# Reading the interface between a minibinder and a CheW-like domain

The binder covers a surface built mostly from strands, where a patch of isoleucines and valines is bordered by arginines. It belongs to a CheW-like domain-containing protein from Paenibacillus.

Target sequence: MMIRSSDQYIECMADNQRIALPIHAVQEIIRFELFNPTPQLDPQVLGTISWYGRTLPVVRLQPNSNDNDSADFAKSCMTARILILRQHNQAILGLYVDRVCRIATHPQHLWTATSTYPWITRYLEQDYTHISLLDIESLNYAFGLTTTR

Starting minibinder, 71 residues: MISEKQRLARILWAILPDDEERLERFIRETGMTLEFDGDRVRFFKRNGDDFEEVDIDEALSAIQDFLKRYA

All structures here are predicted, and every verdict on binding is computed from them rather than measured.

At the start, binder helix 1 lays Leu8, Ile11, Leu12, Ala14 and Ile15 across the nonpolar patch, with acidic Glu4 and Asp18 at either end. Each round mutates the parent, meaning the best design so far.

## Helix 3, the loops and the face of helix 1

Round 1. Binder Gln64, in helix 3, has no lasting contact with the target. Does Gln64 to Leu leave binding intact?

Result: Yes, predicted binding is essentially untouched, and the parent stays. The leucine only grazes target Ile3, probably too lightly to matter.

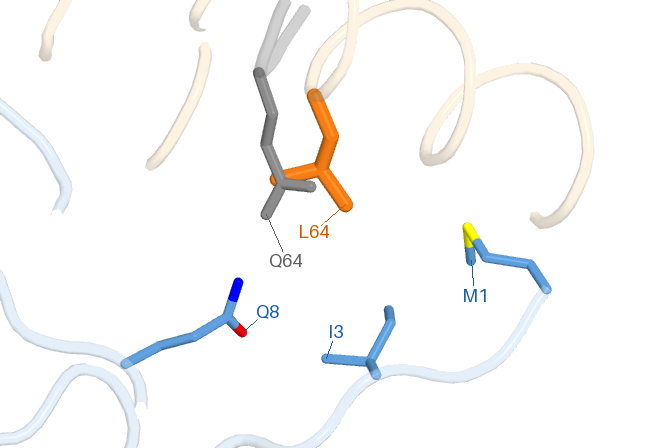
Gln64 to Leu near target Met1, Ile3 and Gln8, with the old side chain gray, the new one orange and target residues blue. In every panel, a dashed line is a polar contact in that particular model; only those that persist from model to model count as bonds in the text.

Round 2. Binder Asp39 sits in a loop without a regular partner on the target. Could Asp39 to Arg boost binding?

Result: No, modelled binding stays level, and the mutation is set aside. Arginine finds no partner either, which may be why reversing the charge is tolerated.

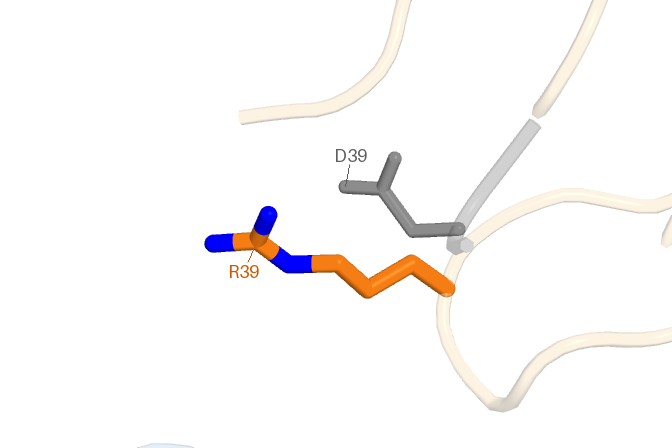
Asp39 to Arg, with no target residue near enough to draw.

Round 3. In binder helix 1, Glu4 forms a salt bridge with target Arg86, Leu8 rests against target Ile23, and Asp18 pairs with target Arg31 and Arg81. Leu67, in helix 3, makes no consistent contact. Are Glu4 to Gly, Leu8 to Pro, Asp18 to Asn and Leu67 to Ile together likely to strengthen binding?

Result: No, they are predicted to weaken it greatly, and the parent stays. The binder can no longer be placed reliably. Losing both acids and putting proline in a helix are plausible causes, but cannot be separated here.

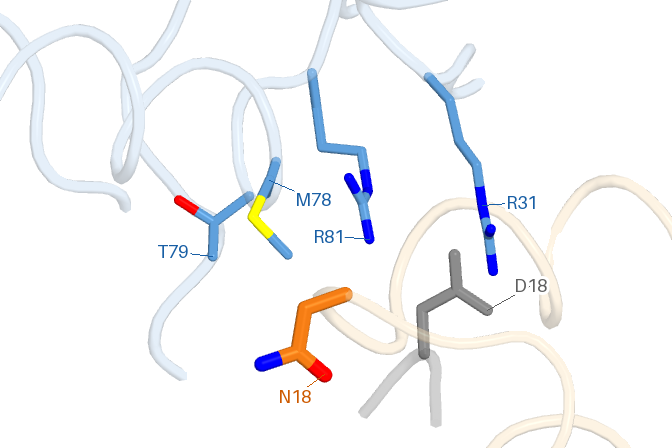
Asp18 to Asn beside target Arg31, Met78, Thr79 and Arg81.

Round 4. Ala71, at the binder's C-terminal tip, just brushes target Arg102. Is Ala71 to Gln likely to harm binding?

Result: No, it is predicted to help, and this design becomes the parent. Gln71 lies against target Arg102, presumably because its longer side chain reaches surface that alanine cannot.

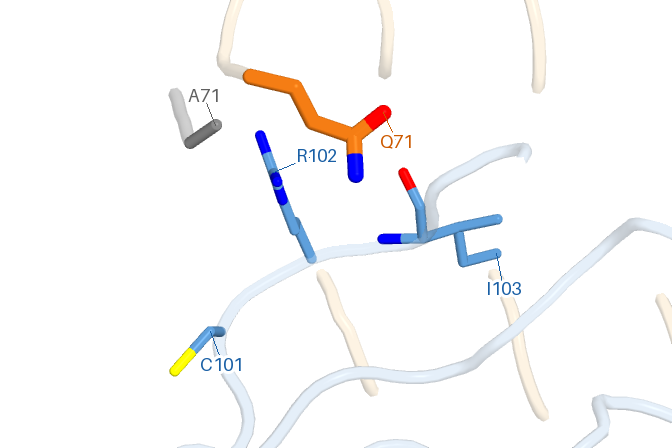
Ala71 to Gln beside target Cys101, Arg102 and Ile103.

Round 5. In binder helix 1, Ala14 touches target Ile29, Ile15 nestles among target Ile29, Val100 and Ile103, and Asp18 holds its arginine partners. Arg22, in helix 2, has no stable contact. Are Ala14 to Met, Ile15 to Asp, Asp18 to Trp and Arg22 to Glu expected to increase affinity?

Result: No; a large decrease is expected, and none is kept. No dependable bound arrangement emerges. Placing a charge on the nonpolar patch while removing salt bridges could explain this, though no single mutation can be blamed.

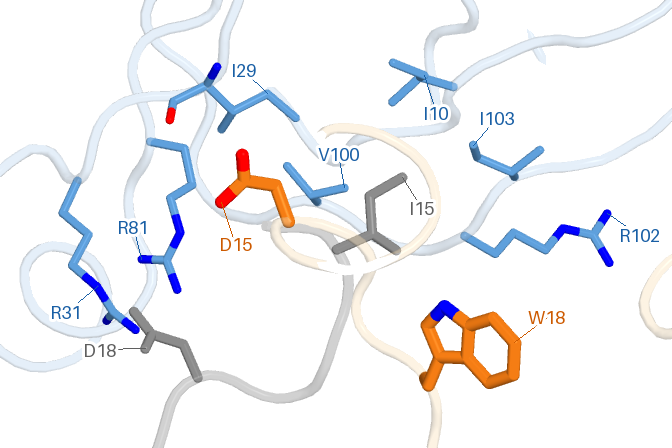
Ile15 to Asp and Asp18 to Trp, with target residues including Ile29, Arg31, Arg81, Val100 and Ile103.

Round 6. Binder Asp18 bridges to target Arg31 and Arg81. Should we prioritize Asp18 to Glu when choosing which binders to make?

Result: No, predicted binding falls on this parent, which stays. Glu18 pairs with target Arg99 instead. The charge is unchanged, so the extra methylene seems to carry it away from its former partners in this setting.

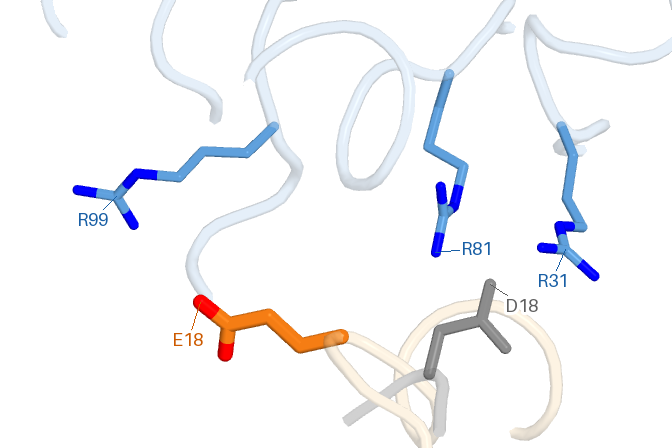
Asp18 to Glu among target Arg31, Arg81 and Arg99.

## Along the target strand carrying Arg102 and Ile103

Round 7. In the current parent, binder Gln64 leans on target Ile3 and binder Asp39 skims target Tyr52. Phe36, in the binder's first strand, and Leu67 make no persistent contact. Do Phe36 to Tyr, Asp39 to Arg, Gln64 to Leu and Leu67 to Phe leave binding intact?

Result: Yes, and predicted binding improves, so all four enter the parent. Phe67 settles against target Ile103 and Leu64 against target Gln8, while Tyr36 and Arg39 have no regular partners. Binder Arg22 gains a hydrogen bond to the backbone of target Cys101. Binder Gln71 gains one to the backbone of target Thr105 and also meets target Ala104.

The mutations at 39 and 64 are each neutral on the starting design, which makes Phe67 a tempting explanation, but this round does not isolate it.

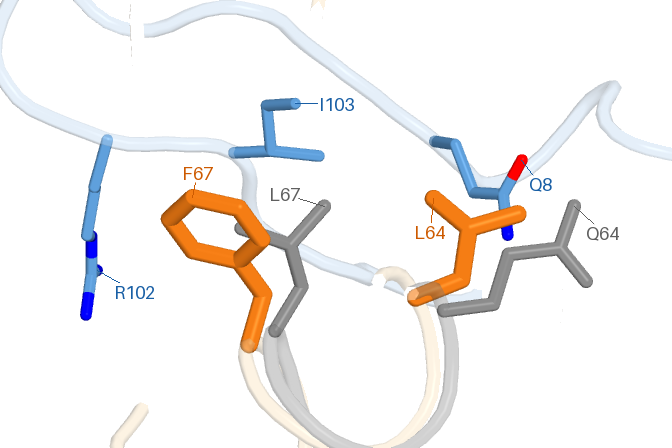
Gln64 to Leu and Leu67 to Phe near target Gln8, Arg102 and Ile103, with the old binder overlaid on the new pose.

Round 8. Binder Gln71 now lies along target Ala104 and Thr105, hydrogen bonding to the latter's backbone, while its own backbone bonds to target Arg102. Could Gln71 to Met boost binding?

Result: No, modelled binding drops sharply, and glutamine stays. Methionine keeps the bond to Arg102 and rests on that residue, but leaves Ala104 and Thr105. It probably suffers from lacking an amide to donate a hydrogen bond.

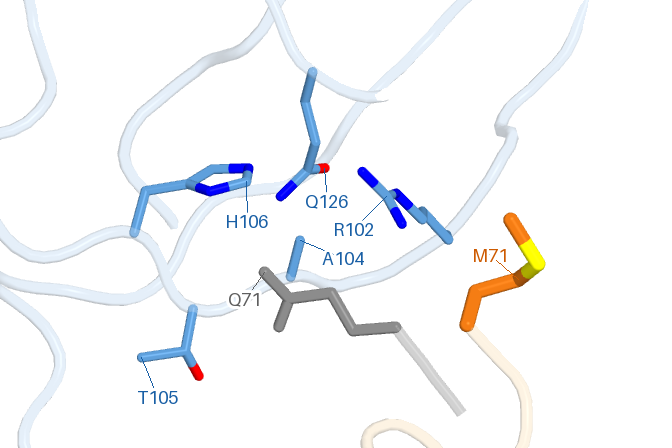
Gln71 to Met with target Arg102, Ala104, Thr105, His106 and Gln126.

Round 9. Binder Leu8, Ile11 and Phe67 contact target Ile23, Val26 and Ile103 respectively, and binder Ile15 sits among target Ile10, Ile29, Val100 and Ile103. Are Leu8 to Pro, Ile11 to Val, Ile15 to Lys and Phe67 to Arg likely to strengthen binding?

Result: No, computed binding is far weaker, and the parent stands. The binder's placement becomes uncertain. A disrupted helix and charges facing nonpolar surface may both contribute.

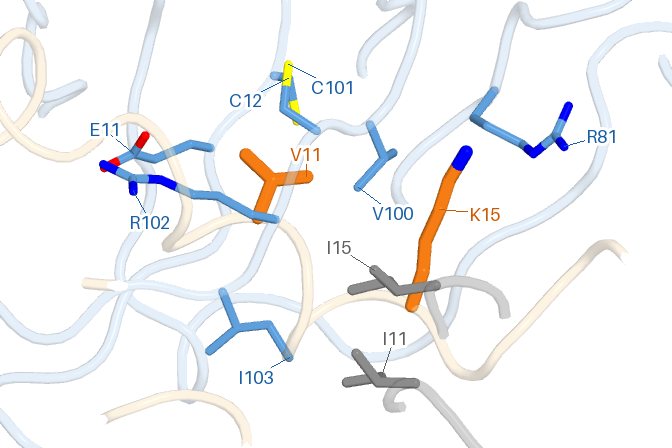
Ile15 to Lys and Ile11 to Val, overlaid on the parent's pose, near target residues including Arg81, Val100, Arg102 and Ile103.

Round 10. Binder Phe67 presses its ring against target Ile103. Is Phe67 to Ser likely to be harmful?

Result: Yes, it is predicted to harm binding, so phenylalanine stays. Serine hydrogen bonds to the backbone of Ile103, but binder Ile15, Asp18 and Arg22 lose their respective links to target Ile29, Arg81 and Cys101. The ring may therefore help seat the whole binder.

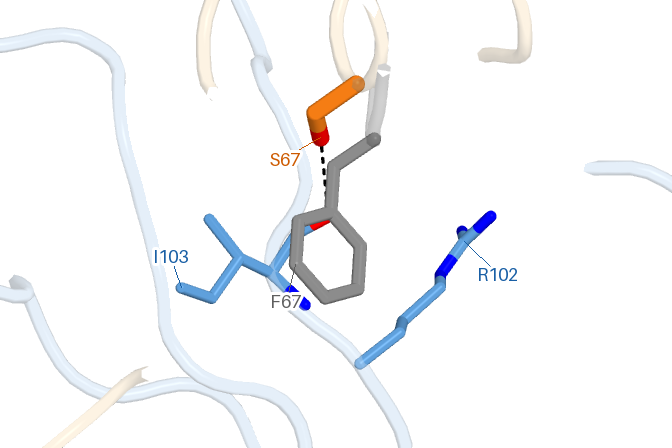
Phe67 to Ser beside target Arg102 and Ile103.

## The charged border and the target's N-terminus

Round 11. Binder Glu4, early in helix 1, pairs with target Arg86. Is Glu4 to Gln expected to increase affinity?

Result: No; a steep decrease is expected, and glutamate stays. The variant has no trustworthy pose. Glutamine is similar in size but neutral, so the charge appears essential, perhaps partly because it offsets repulsion between binder Arg7 and target Arg86.

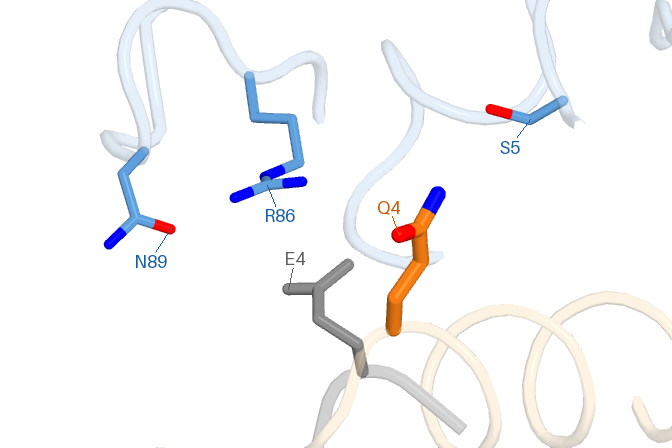
Glu4 to Gln near target Ser5, Arg86 and Asn89.

Round 12. Binder Asp18 now pairs only with target Arg81, its bridge to Arg31 gone since round 7. Should we prioritize Asp18 to Glu on this parent?

Result: Yes, predicted binding rises greatly, and this becomes the parent. Glu18 keeps the bridge to Arg81. Binder Ile11 gains contact with target Ile10, and binder Ile15 and Phe67 with target Arg102, although a salt bridge from binder Arg10 to target Glu28 disappears.

The longer acid may let the helix settle more snugly while still holding Arg81. Set beside round 6, this shows that a mutation's predicted effect can reverse when the rest of the binder changes.

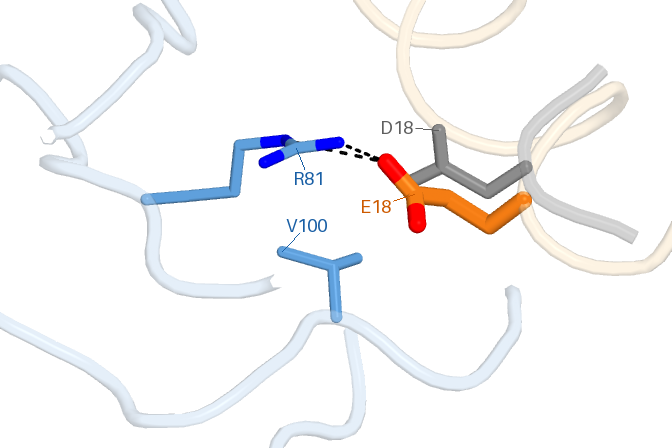
Asp18 to Glu beside target Arg81 and Val100.

Round 13. Binder Ser61, in helix 3, makes glancing contact with target Met1. Does Ser61 to Tyr leave binding intact?

Result: Yes, computed binding is about the same, and the parent stays. The ring finds no lasting contact, so its bulk apparently neither helps nor obstructs.

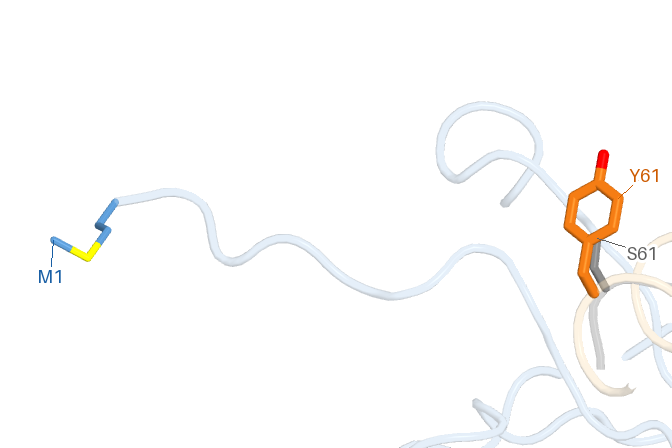
Ser61 to Tyr near target Met1.

Round 14. Binder Arg10, in helix 1, only brushes target Tyr52. Could Arg10 to Glu boost binding?

Result: No, it is predicted to reduce binding severely, and arginine stays. No reliable pose remains, and so light a contact does not explain the loss. Repulsion from target Glu28, an earlier partner of Arg10, is one possibility.

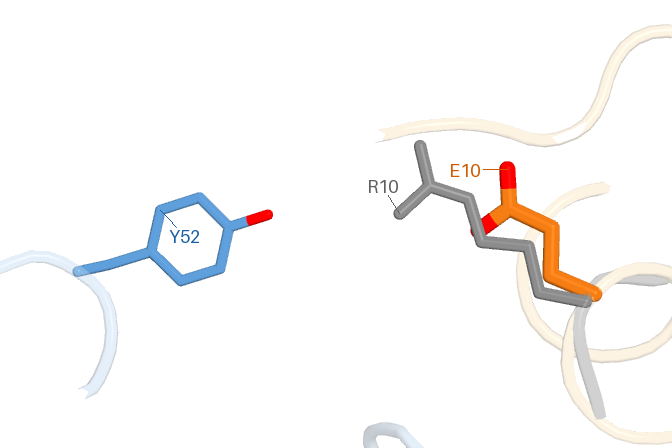
Arg10 to Glu near target Tyr52.

## The target-facing side of helix 3

Round 15. Binder Leu60 rests on target Ile3. Is Leu60 to Pro likely to strengthen binding?

Result: No, modelled binding is much weaker, and leucine stays. Proline just reaches target Met1, and the binder shifts. Its Arg10 gains a hydrogen bond to target Tyr52, but its Leu12 leaves target Ile103 and its Ile15 leaves target Ile10 and Ile29. Proline probably distorts helix 3, unseating helix 1 in turn.

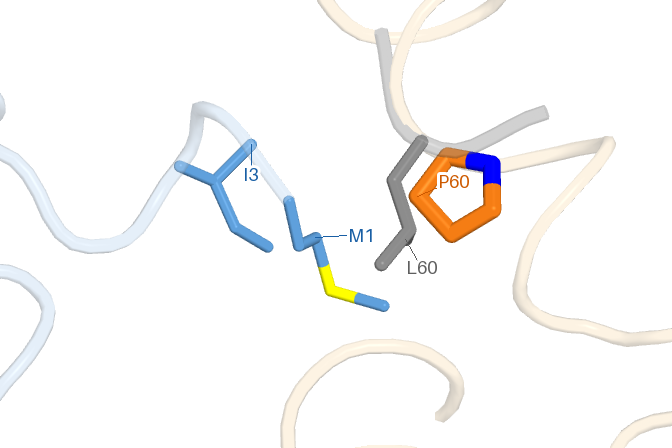
Leu60 to Pro beside target Met1 and Ile3.

Round 16. Binder Phe67 now spans target Arg102 and Ile103. Is Phe67 to Leu likely to be harmful?

Result: Yes, it is predicted to be very harmful, and the parent stands. Leucine scarcely reaches Ile103. Binder Ile15 loses target Ile10 and Arg102, and binder Gln71 loses its hydrogen bond to target Thr105. Being nonpolar seems insufficient without the ring's reach and flat face.

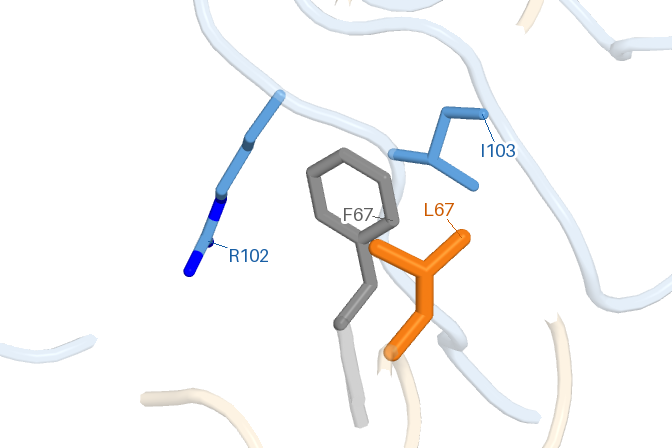
Phe67 to Leu beside target Arg102 and Ile103.

Round 17. Binder Phe67 meets target Arg102 and Ile103 with an unsubstituted ring. Is Phe67 to Tyr expected to increase affinity?

Result: No; a large decrease is expected, and phenylalanine stays. Tyrosine keeps Ile103 but loses Arg102, while binder Arg10 regains its bridge to target Glu28. The hydroxyl may be hard to accommodate, though these modest contact changes do not fully explain so large a loss.

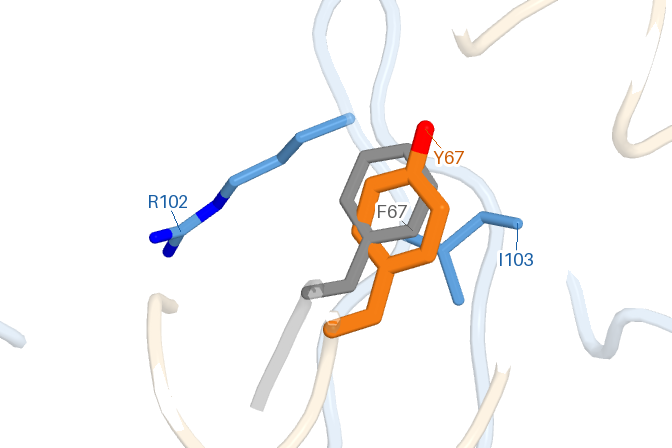
Phe67 to Tyr beside target Arg102 and Ile103.

## The whole interface

The best design comes from round 12 and is predicted to bind far better than the start. It carries Asp18 to Glu, Phe36 to Tyr, Asp39 to Arg, Gln64 to Leu, Leu67 to Phe and Ala71 to Gln.

Final sequence: MISEKQRLARILWAILPEDEERLERFIRETGMTLEYDGRRVRFFKRNGDDFEEVDIDEALSAILDFFKRYQ

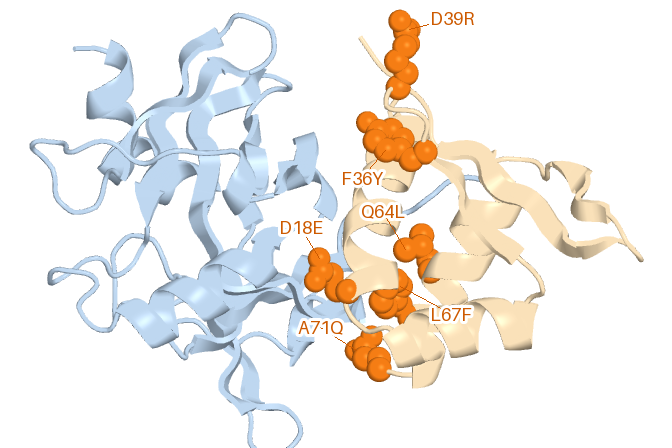
The final complex, with the target pale blue, the binder pale orange and side chains that differ from the start as orange spheres.

The predictions favor a binder with a nonpolar helix face, here Leu8, Ile11, Leu12, Ala14 and Ile15, over the target's isoleucines and valines. That evidence comes from contacts and combined mutations only. They also favor acids at both ends of this face: Glu4 for target Arg86 and, once the round 7 mutations are present, Glu18 for target Arg81.

Along the target strand from Cys101 to Thr105, they favor phenylalanine over serine, leucine or tyrosine at binder position 67, and glutamine over alanine or methionine at 71. Binder Arg7 and Arg22 add hydrogen bonds to the target backbone, and binder Leu60 and Leu64 cover target Ile3. Binder positions 39 and 61 tolerate the changes tried.

The predictions argue against proline in the contacting helices, charges on the nonpolar face, a neutral residue at binder position 4 and an acid at position 10.